# Variants of a nanobody against a Sordariales HotDog domain protein

The target was a HotDog domain-containing protein from the fungal order Sordariales, possibly a single domain of a larger protein. The site comprised β-strands, neighbouring loops and part of a helix.

Target sequence: MATQDENQNPQRQGPAVKPDSAPENHNQFVQDPLSHFRAMPFAAALLSDPAVFETIVPDRRPLASGESNFARKVMNTGSTVRACVSFLRTLQPPSAMVKRSKSSGELIPMNEITKSKAILQGGGPQDGEDPKNPFLLCNALLDLGEDLCSYAGMMHGGLFAVLMDEVMGTAANFQAEHGAYTAQFNTNFRRPIKLPMVVLVRGRVVKKTGRKIMVRGCIEDKNGNIMAEGDGLFIQMDKKVGRSQL

Starting nanobody, numbered sequentially rather than by antibody convention: QVQLVETGGGLVQPGGSLRLSCTASGFTLSKYHMNWVRQAPGKGLEWLSGINSKDGATYYVDSVKGRFTISRDNAKNTLYLQMNSLQPDDTAVYFCASISLERSEQPRVVSYWGQGTQVTVSS

A model of the two together, with the target as the first chain:
Amino acid sequence: MATQDENQNPQRQGPAVKPDSAPENHNQFVQDPLSHFRAMPFAAALLSDPAVFETIVPDRRPLASGESNFARKVMNTGSTVRACVSFLRTLQPPSAMVKRSKSSGELIPMNEITKSKAILQGGGPQDGEDPKNPFLLCNALLDLGEDLCSYAGMMHGGLFAVLMDEVMGTAANFQAEHGAYTAQFNTNFRRPIKLPMVVLVRGRVVKKTGRKIMVRGCIEDKNGNIMAEGDGLFIQMDKKVGRSQL
Amino acid sequence: QVQLVETGGGLVQPGGSLRLSCTASGFTLSKYHMNWVRQAPGKGLEWLSGINSKDGATYYVDSVKGRFTISRDNAKNTLYLQMNSLQPDDTAVYFCASISLERSEQPRVVSYWGQGTQVTVSS
Repeated sequence: MATQDENQNPQRQGPAVKPDSAPENHNQFVQDPLSHFRAMPFAAALLSDPAVFETIVPDRRPLASGESNFARKVMNTGSTVRACVSFLRTLQPPSAMVKRSKSSGELIPMNEITKSKAILQGGGPQDGEDPKNPFLLCNALLDLGEDLCSYAGMMHGGLFAVLMDEVMGTAANFQAEHGAYTAQFNTNFRRPIKLPMVVLVRGRVVKKTGRKIMVRGCIEDKNGNIMAEGDGLFIQMDKKVGRSQL
Repeated sequence: QVQLVETGGGLVQPGGSLRLSCTASGFTLSKYHMNWVRQAPGKGLEWLSGINSKDGATYYVDSVKGRFTISRDNAKNTLYLQMNSLQPDDTAVYFCASISLERSEQPRVVSYWGQGTQVTVSS
């Protein structure tokens, strides 16, 4: 059971935070996901945003236990999820414009990149946001392949929720020392995703009340058009749930 | 083991100045986005400032912009927060924190925090 200090105050000693010991091999279909996205103007602009303070290539190597094979194997092929990069940025307004270039990929101005009003709105009592709201916006760039389709080359509707839940769960994890379960998830579909497509998935905590963590998410195309919006209720666990290690 | 230790807090009169220090051991500060966060009595955590590992760019919440300055000394593996023009509502416990993503298939936000240092602004 977590102590009062663990639930109400920052930990004096860090939680089980791992130093940068991840191996270089990430086992994604695209061998260099960062270069892959940086060759795309809109993604390069997103990744070079001064508000971005952490960028990683998720590790999709299979585990001996088979844990997370949905992401590590199924969503990790040349026809499903070809590449992904995750990054954190602050919510504060960007202070610099990103220049556009037609020859090497067009850099998009910062205000166009952050046009998703659903993800950026809120942050105060008038919007139901807890004033203690974290300052983080969680992001993932994903290169989606054709085998994610349902009909007519369009992405299966359930996958909108899958993609948003992953990034929204990352955001909720920051507010939940021992992790959190998705209890409710609402998806508002705005535009079809015609595969293949590169998308930006975003998530942030809107409010935390006791064990209840309200999270908002969205999926955007390269132009900042909203493909879908998500609202999730996550419930903080009292202690970590997982497999024993031998 | 990673450890962050804040020092430099204390009692100061309104309009006064303080310089907070945060010394890291077990990791290299310049490789991570480092942050200052505070918690006032009866309130939650408030992010104040950050310094980017990529280019050293600094960021501030509007309420402290122009009054507070984040910096680091890579040789001493130490983060600083210079606080000027302090007001009573700056009274809080101040923490330095490293906030990052764990490399996994669904990355987790991970953080290292110091124990905090008390700043009290009163006449």

All structures and binding outcomes were computed, and experiments might show something different.

In the starting model, binder H33 and I99 rested against target F53, while binder L101 and V109 contacted largely hydrophobic surfaces around target L88. Binder E105 formed a salt bridge with target R72. Each trial modified the baseline, meaning the best design up to that point, and changes were carried forward only where stated.

Trial 1. T58A/Q106R came out far ahead in the prediction and became the baseline. In CDR3, Q106 had hydrogen-bonded to the backbone of target E166, whereas R106 had no stable partner. CDR2 position 58 had none before or after. The binder shifted, and its R103 lost its packing against target I56. These losses did not explain the gain, and neither change could be credited alone.

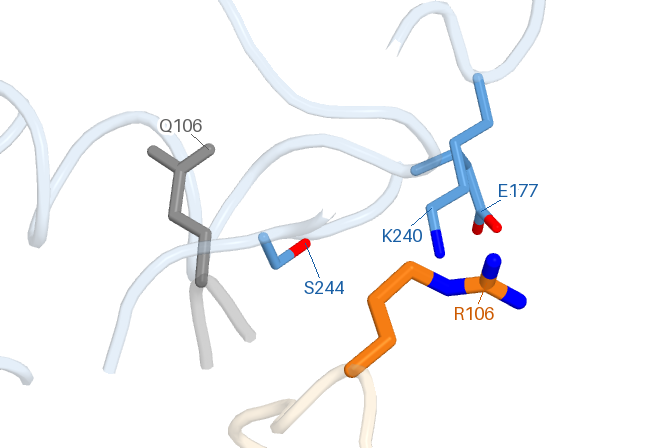
Q106R near target E177, K240 and S244, with the old binder overlaid on the new pose (old side chain gray, new orange, target residues blue). In every panel, a dashed line is a polar contact in that particular model; a bond that most other predictions lack is treated as absent in the text.

Trial 2. With N52G/K54I/S100R, predicted binding was much weaker. In CDR2, N52 had hydrogen-bonded to the backbone of target P50, which glycine only grazed. Binder positions 54 (CDR2) and 100 (CDR3), unengaged in the baseline, gained marginal contacts with target L47 and F53, respectively. The binder adopted a different pose, possibly because the asparagine had anchored CDR2.

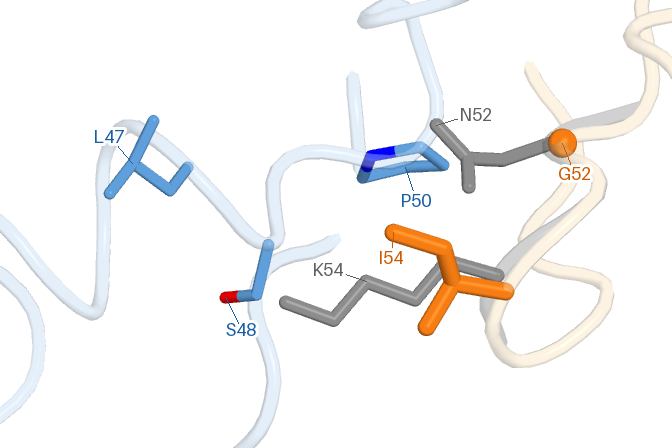
K54I and N52G near target L47, S48 and P50, with the old binder overlaid on the new pose.

Trial 3. R106P/S111V, both in CDR3, was predicted to be harmless but no improvement. Position 106 remained unengaged, suggesting that arginine itself was dispensable. S111 had brushed target K132 and N133, and valine settled against the latter. A shift also brought binder W47 and V61 against target P93, without net benefit.

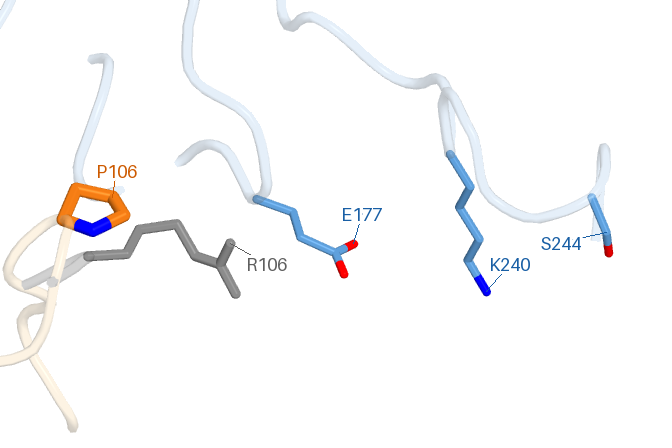
R106P with target E177, K240 and S244.

Trial 4. S30N/R108G/S111D was predicted to diminish binding sharply. Neither S30 in CDR1 nor R108 in CDR3 had held a stable contact, and S111 had only skimmed the target. The variant could not be placed reliably, so its contacts were unknown. Glycine may have loosened CDR3, or aspartate may have been costly to shield from water.

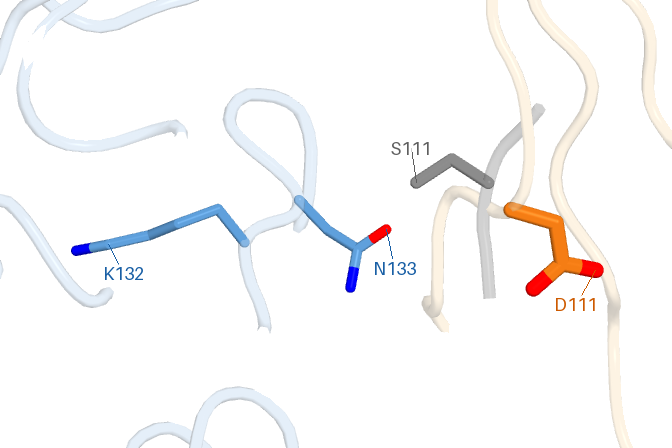
S111D overlaid on the earlier pose, beside target K132 and N133.

Trial 5. I99G/L101M fell far behind in the prediction. In CDR3, I99 had covered target F53, and L101 had lain against target E54, I56 and L88, all strand residues. No dependable pose emerged. Removing the isoleucine side chain plausibly uncovered the aromatic ring, although the more flexible methionine could also have contributed.

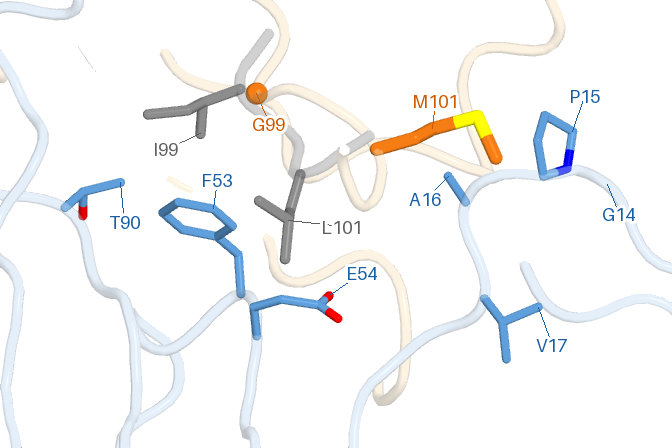
L101M and I99G overlaid on the earlier pose, with target residues including F53, E54 and T90.

Trial 6. R108G/S111E was predicted to be very harmful. Of these CDR3 residues, only S111 had touched the target, lightly, and the variant's position was uncertain. As in trial 4, glycine at 108 accompanied an acid at 111, so their effects were inseparable. Any attraction to nearby target K132 was apparently insufficient.

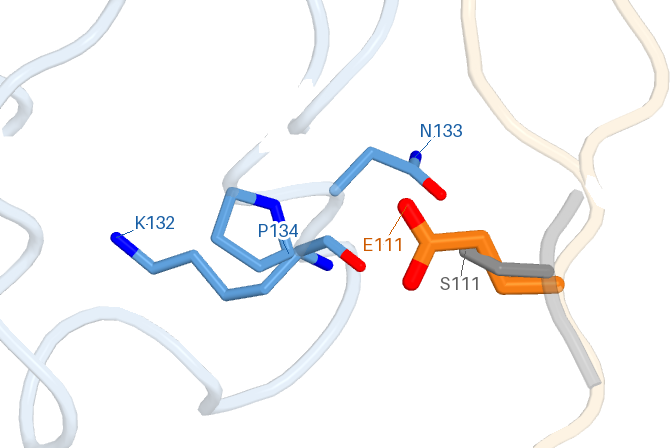
S111E overlaid on the earlier pose, near target K132, N133 and P134.

Trial 7. For N52Y/S111Q, predicted binding was far weaker. Both side chains grew, one where CDR2 had bonded to the backbone of target P50 and the other beside target K132 and N133. The new contacts could not be resolved. Together with trial 2, this suggested that a compact hydrogen-bond donor suited binder position 52, though neither trial isolated it.

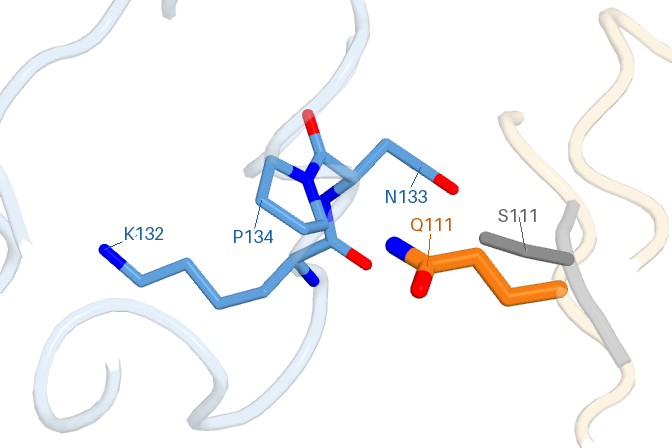
S111Q overlaid on the earlier pose, near target K132, N133 and P134.

Trial 8. I99L/V109I left predicted binding about the same. In CDR3, leucine preserved the contact with target F53. Isoleucine at 109 kept target L136 and F174 but exchanged L88 for F53 and N133. The pose shifted, and binder R103 gained a hydrogen bond to the backbone of target T55. This hydrophobic surface seemed to accept similar aliphatic side chains.

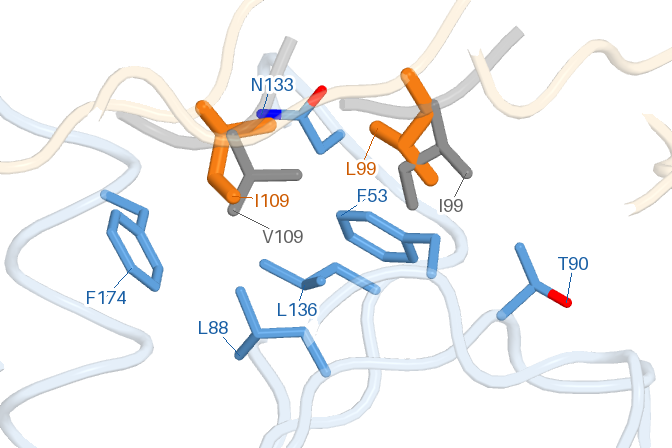
V109I and I99L with target F53, L88, T90, N133, L136 and F174.

Trial 9. N35D/G56N was predicted to diminish binding greatly. Neither N35 in CDR1 nor G56 in CDR2 had engaged the target consistently, and the variant lacked a reliable pose, so contacts offered no explanation. An added charge or the loss of a flexible glycine might have disturbed the binder's own loops.

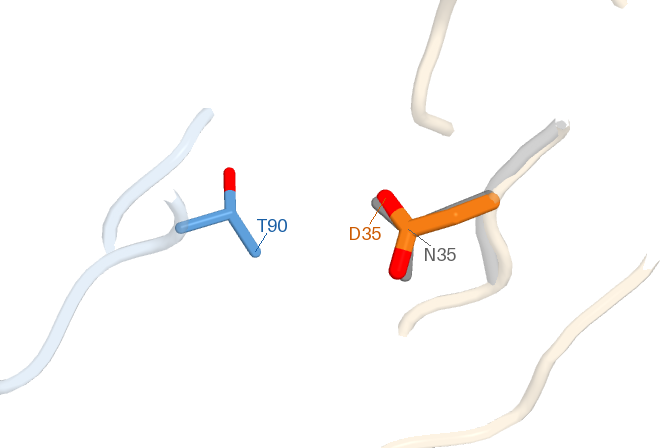
N35D overlaid on the earlier pose, with target T90.

Trial 10. H33A/Y59F/S111Y came out far behind in the prediction. H33 in CDR1 had leaned on target F53, and Y59 in CDR2 on target P50 and A51. The changes removed a ring at 33 and a hydroxyl at 59, and added bulk at the lightly engaged position 111. Lost packing or crowding was plausible, but the modelled complex was too uncertain to tell.

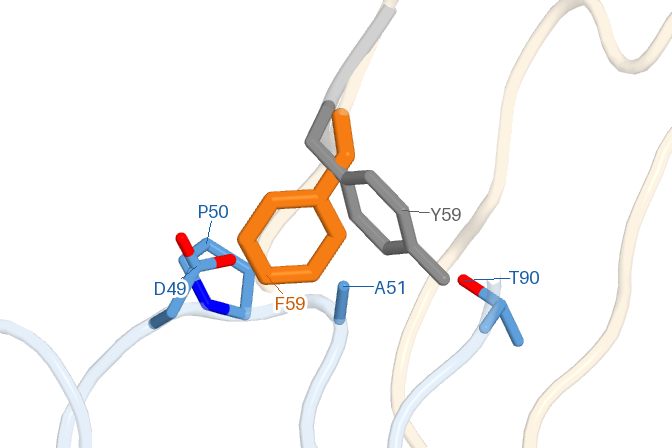
Y59F overlaid on the earlier pose, beside target D49, P50, A51 and T90.

Trial 11. H33Y/V109I/S111H was predicted to be strongly harmful. Binder H33 had met target F53, and binder V109 had met target L88, L136 and F174. No trustworthy arrangement was found for the variant. Because V109I had been tolerated alongside I99L, the larger side chains at 33 and 111 were the likelier causes.

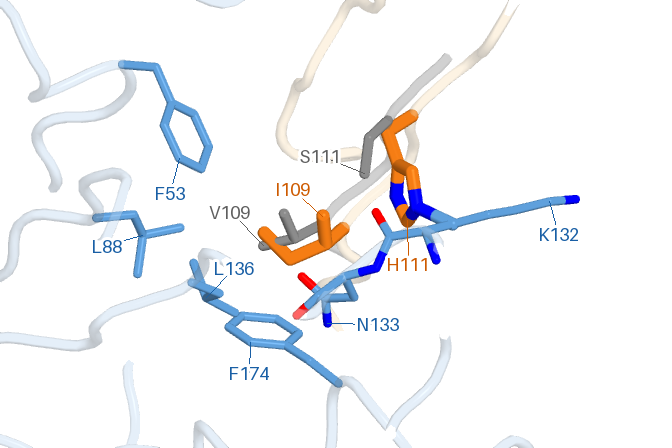
V109I and S111H with target F53, L88, K132, N133, L136 and F174.

Trial 12. With D55H/S100M/V110N, predicted binding was weaker. None of the original residues, D55 in CDR2 or S100 and V110 in CDR3, had a lasting target contact. In the shifted pose, binder N110 grazed target N133, and binder S111 hydrogen-bonded to the backbone of target K132. These added contacts left the decline unexplained.

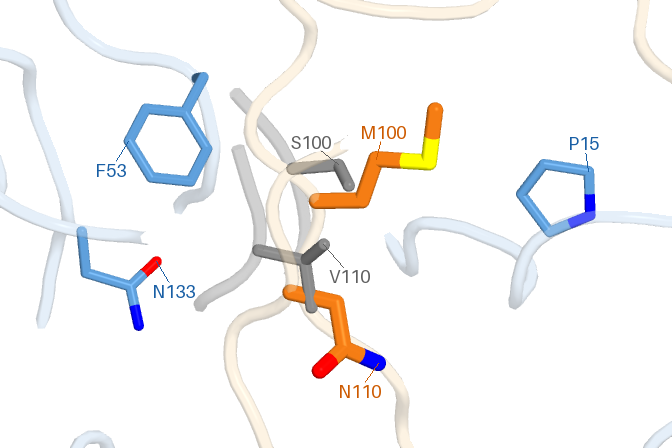
V110N and S100M with target P15, F53 and N133.

Trial 13. R103G/V109F finished far behind in the prediction. In CDR3, R103 had only brushed target I56, whereas V109 had nestled among target L88, L136 and F174. The variant's placement was doubtful. Phenylalanine may have been too large for a space that accepted valine and isoleucine, or glycine may have made the loop too mobile.

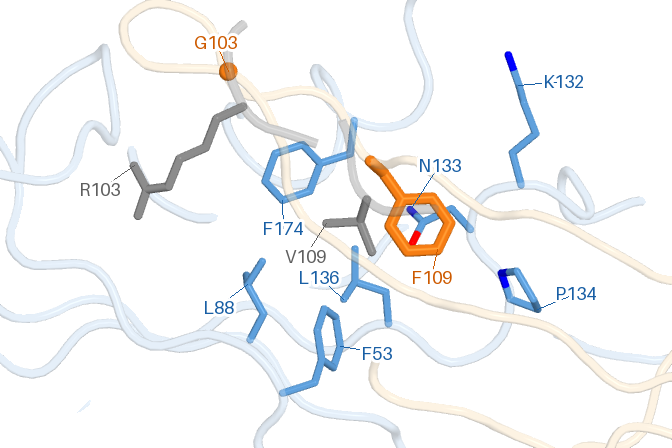
V109F and R103G with target residues including F53, L88, L136 and F174.

Trial 14. L101R/E105W, both in CDR3, gave much weaker predicted binding. L101 had lain across target E54, I56 and L88, while E105 had no stable partner in the baseline. The new interface was poorly defined. Arginine could in principle pair with target E54, but its charge probably suited the adjacent hydrophobic residues poorly. An effect of the bulky tryptophan could not be excluded.

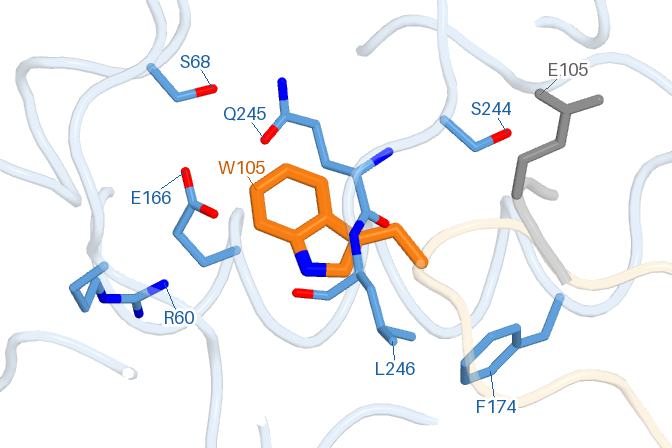
E105W overlaid on the earlier pose, with target residues including R60, S68, E166 and F174.

Trial 15. H33Y/I99T/V109I was predicted to diminish binding severely. H33 in CDR1 and I99 in CDR3 had both contacted target F53, and the variant could not be positioned with confidence. Given the earlier tolerance of V109I, the result suggested that a larger ring at 33, a smaller and more polar residue at 99, or both, fitted that phenylalanine poorly.

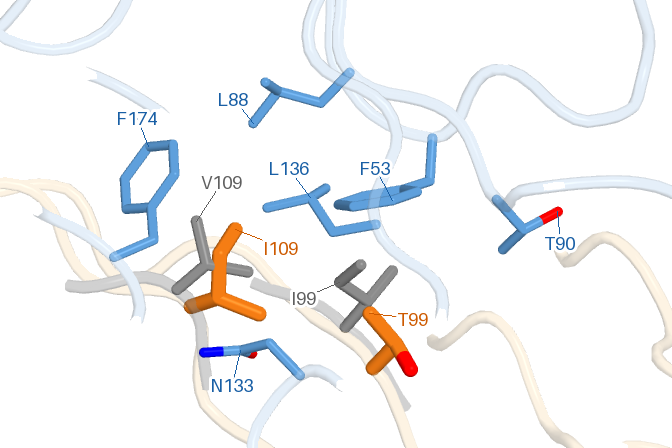
V109I and I99T with target F53, L88, T90, N133, L136 and F174.

Trial 16. Y32V/P107A/R108K was predicted to boost binding and became the baseline. In CDR1, valine gave up the tyrosine's faint contact with target A16. CDR3 positions 107 and 108, previously unengaged, both lightly touched target F174 as the pose shifted. Such marginal contacts hardly explained the gain. Replacing the rigid proline may have let the loop settle, but no change was tested alone.

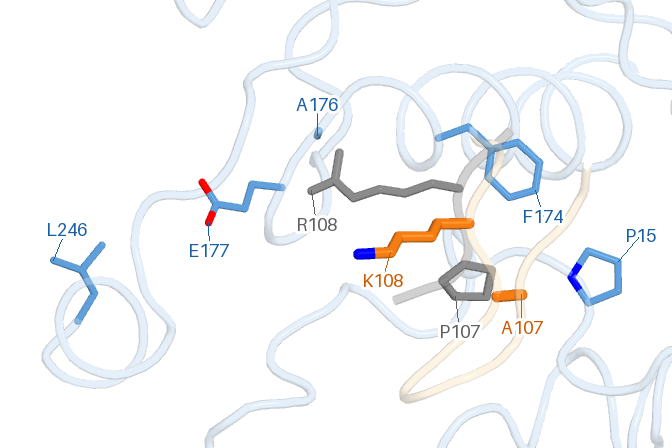
P107A and R108K with target P15, F174, A176, E177 and L246.

The best design overall came from trial 16. It carried Y32V/T58A/Q106R/P107A/R108K, came out far ahead of the start in the prediction, and had a confidently modelled interface.

Final sequence: QVQLVETGGGLVQPGGSLRLSCTASGFTLSKVHMNWVRQAPGKGLEWLSGINSKDGAAYYVDSVKGRFTISRDNAKNTLYLQMNSLQPDDTAVYFCASISLERSERAKVVSYWGQGTQVTVSS

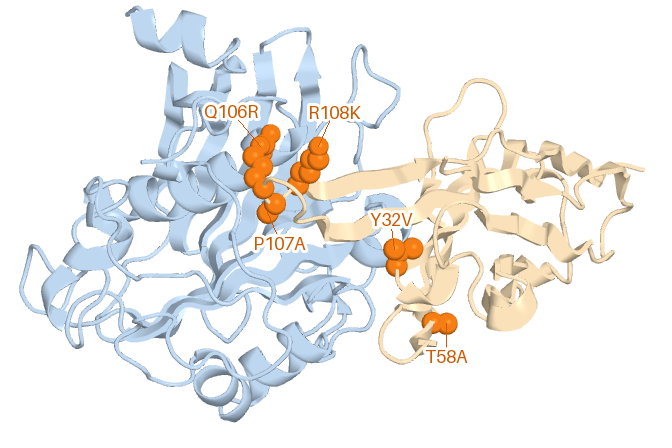
The whole final complex, with the target pale blue, the binder pale orange and side chains that differ from the start as orange spheres.

The predictions favored a binder that covered the target's hydrophobic strand surface with medium-sized side chains. In the final model, binder H33 met target A51 and F53, and binder I99 met target F53 and L136. Binder L101 lay against target E54 and F174, and binder V109 against target N133, L136 and F174. Framework residues, which were never varied, extended this cover: V37, L45 and W47 gathered around target F135, and W113 rested on target P134.

Polar contacts completed the modelled interface. Binder N52 hydrogen-bonded to the backbone of target P50 and V52, and binder R103 formed a salt bridge with target E54. Binder Y59, the Y60 backbone and S111 hydrogen-bonded to target T90, Q92 and N133, respectively.

Because every trial combined changes, preferences at single positions remained inferences. On the binder, the predictions favored histidine at 33, asparagine at 52, branched aliphatic residues at 99, 101 and 109, and a small residue such as serine or valine at 111. They disfavored combinations that put glycine into CDR3, polarity or charge at 99 or 101, an aromatic ring at 109, or an acidic or bulky side chain at 111.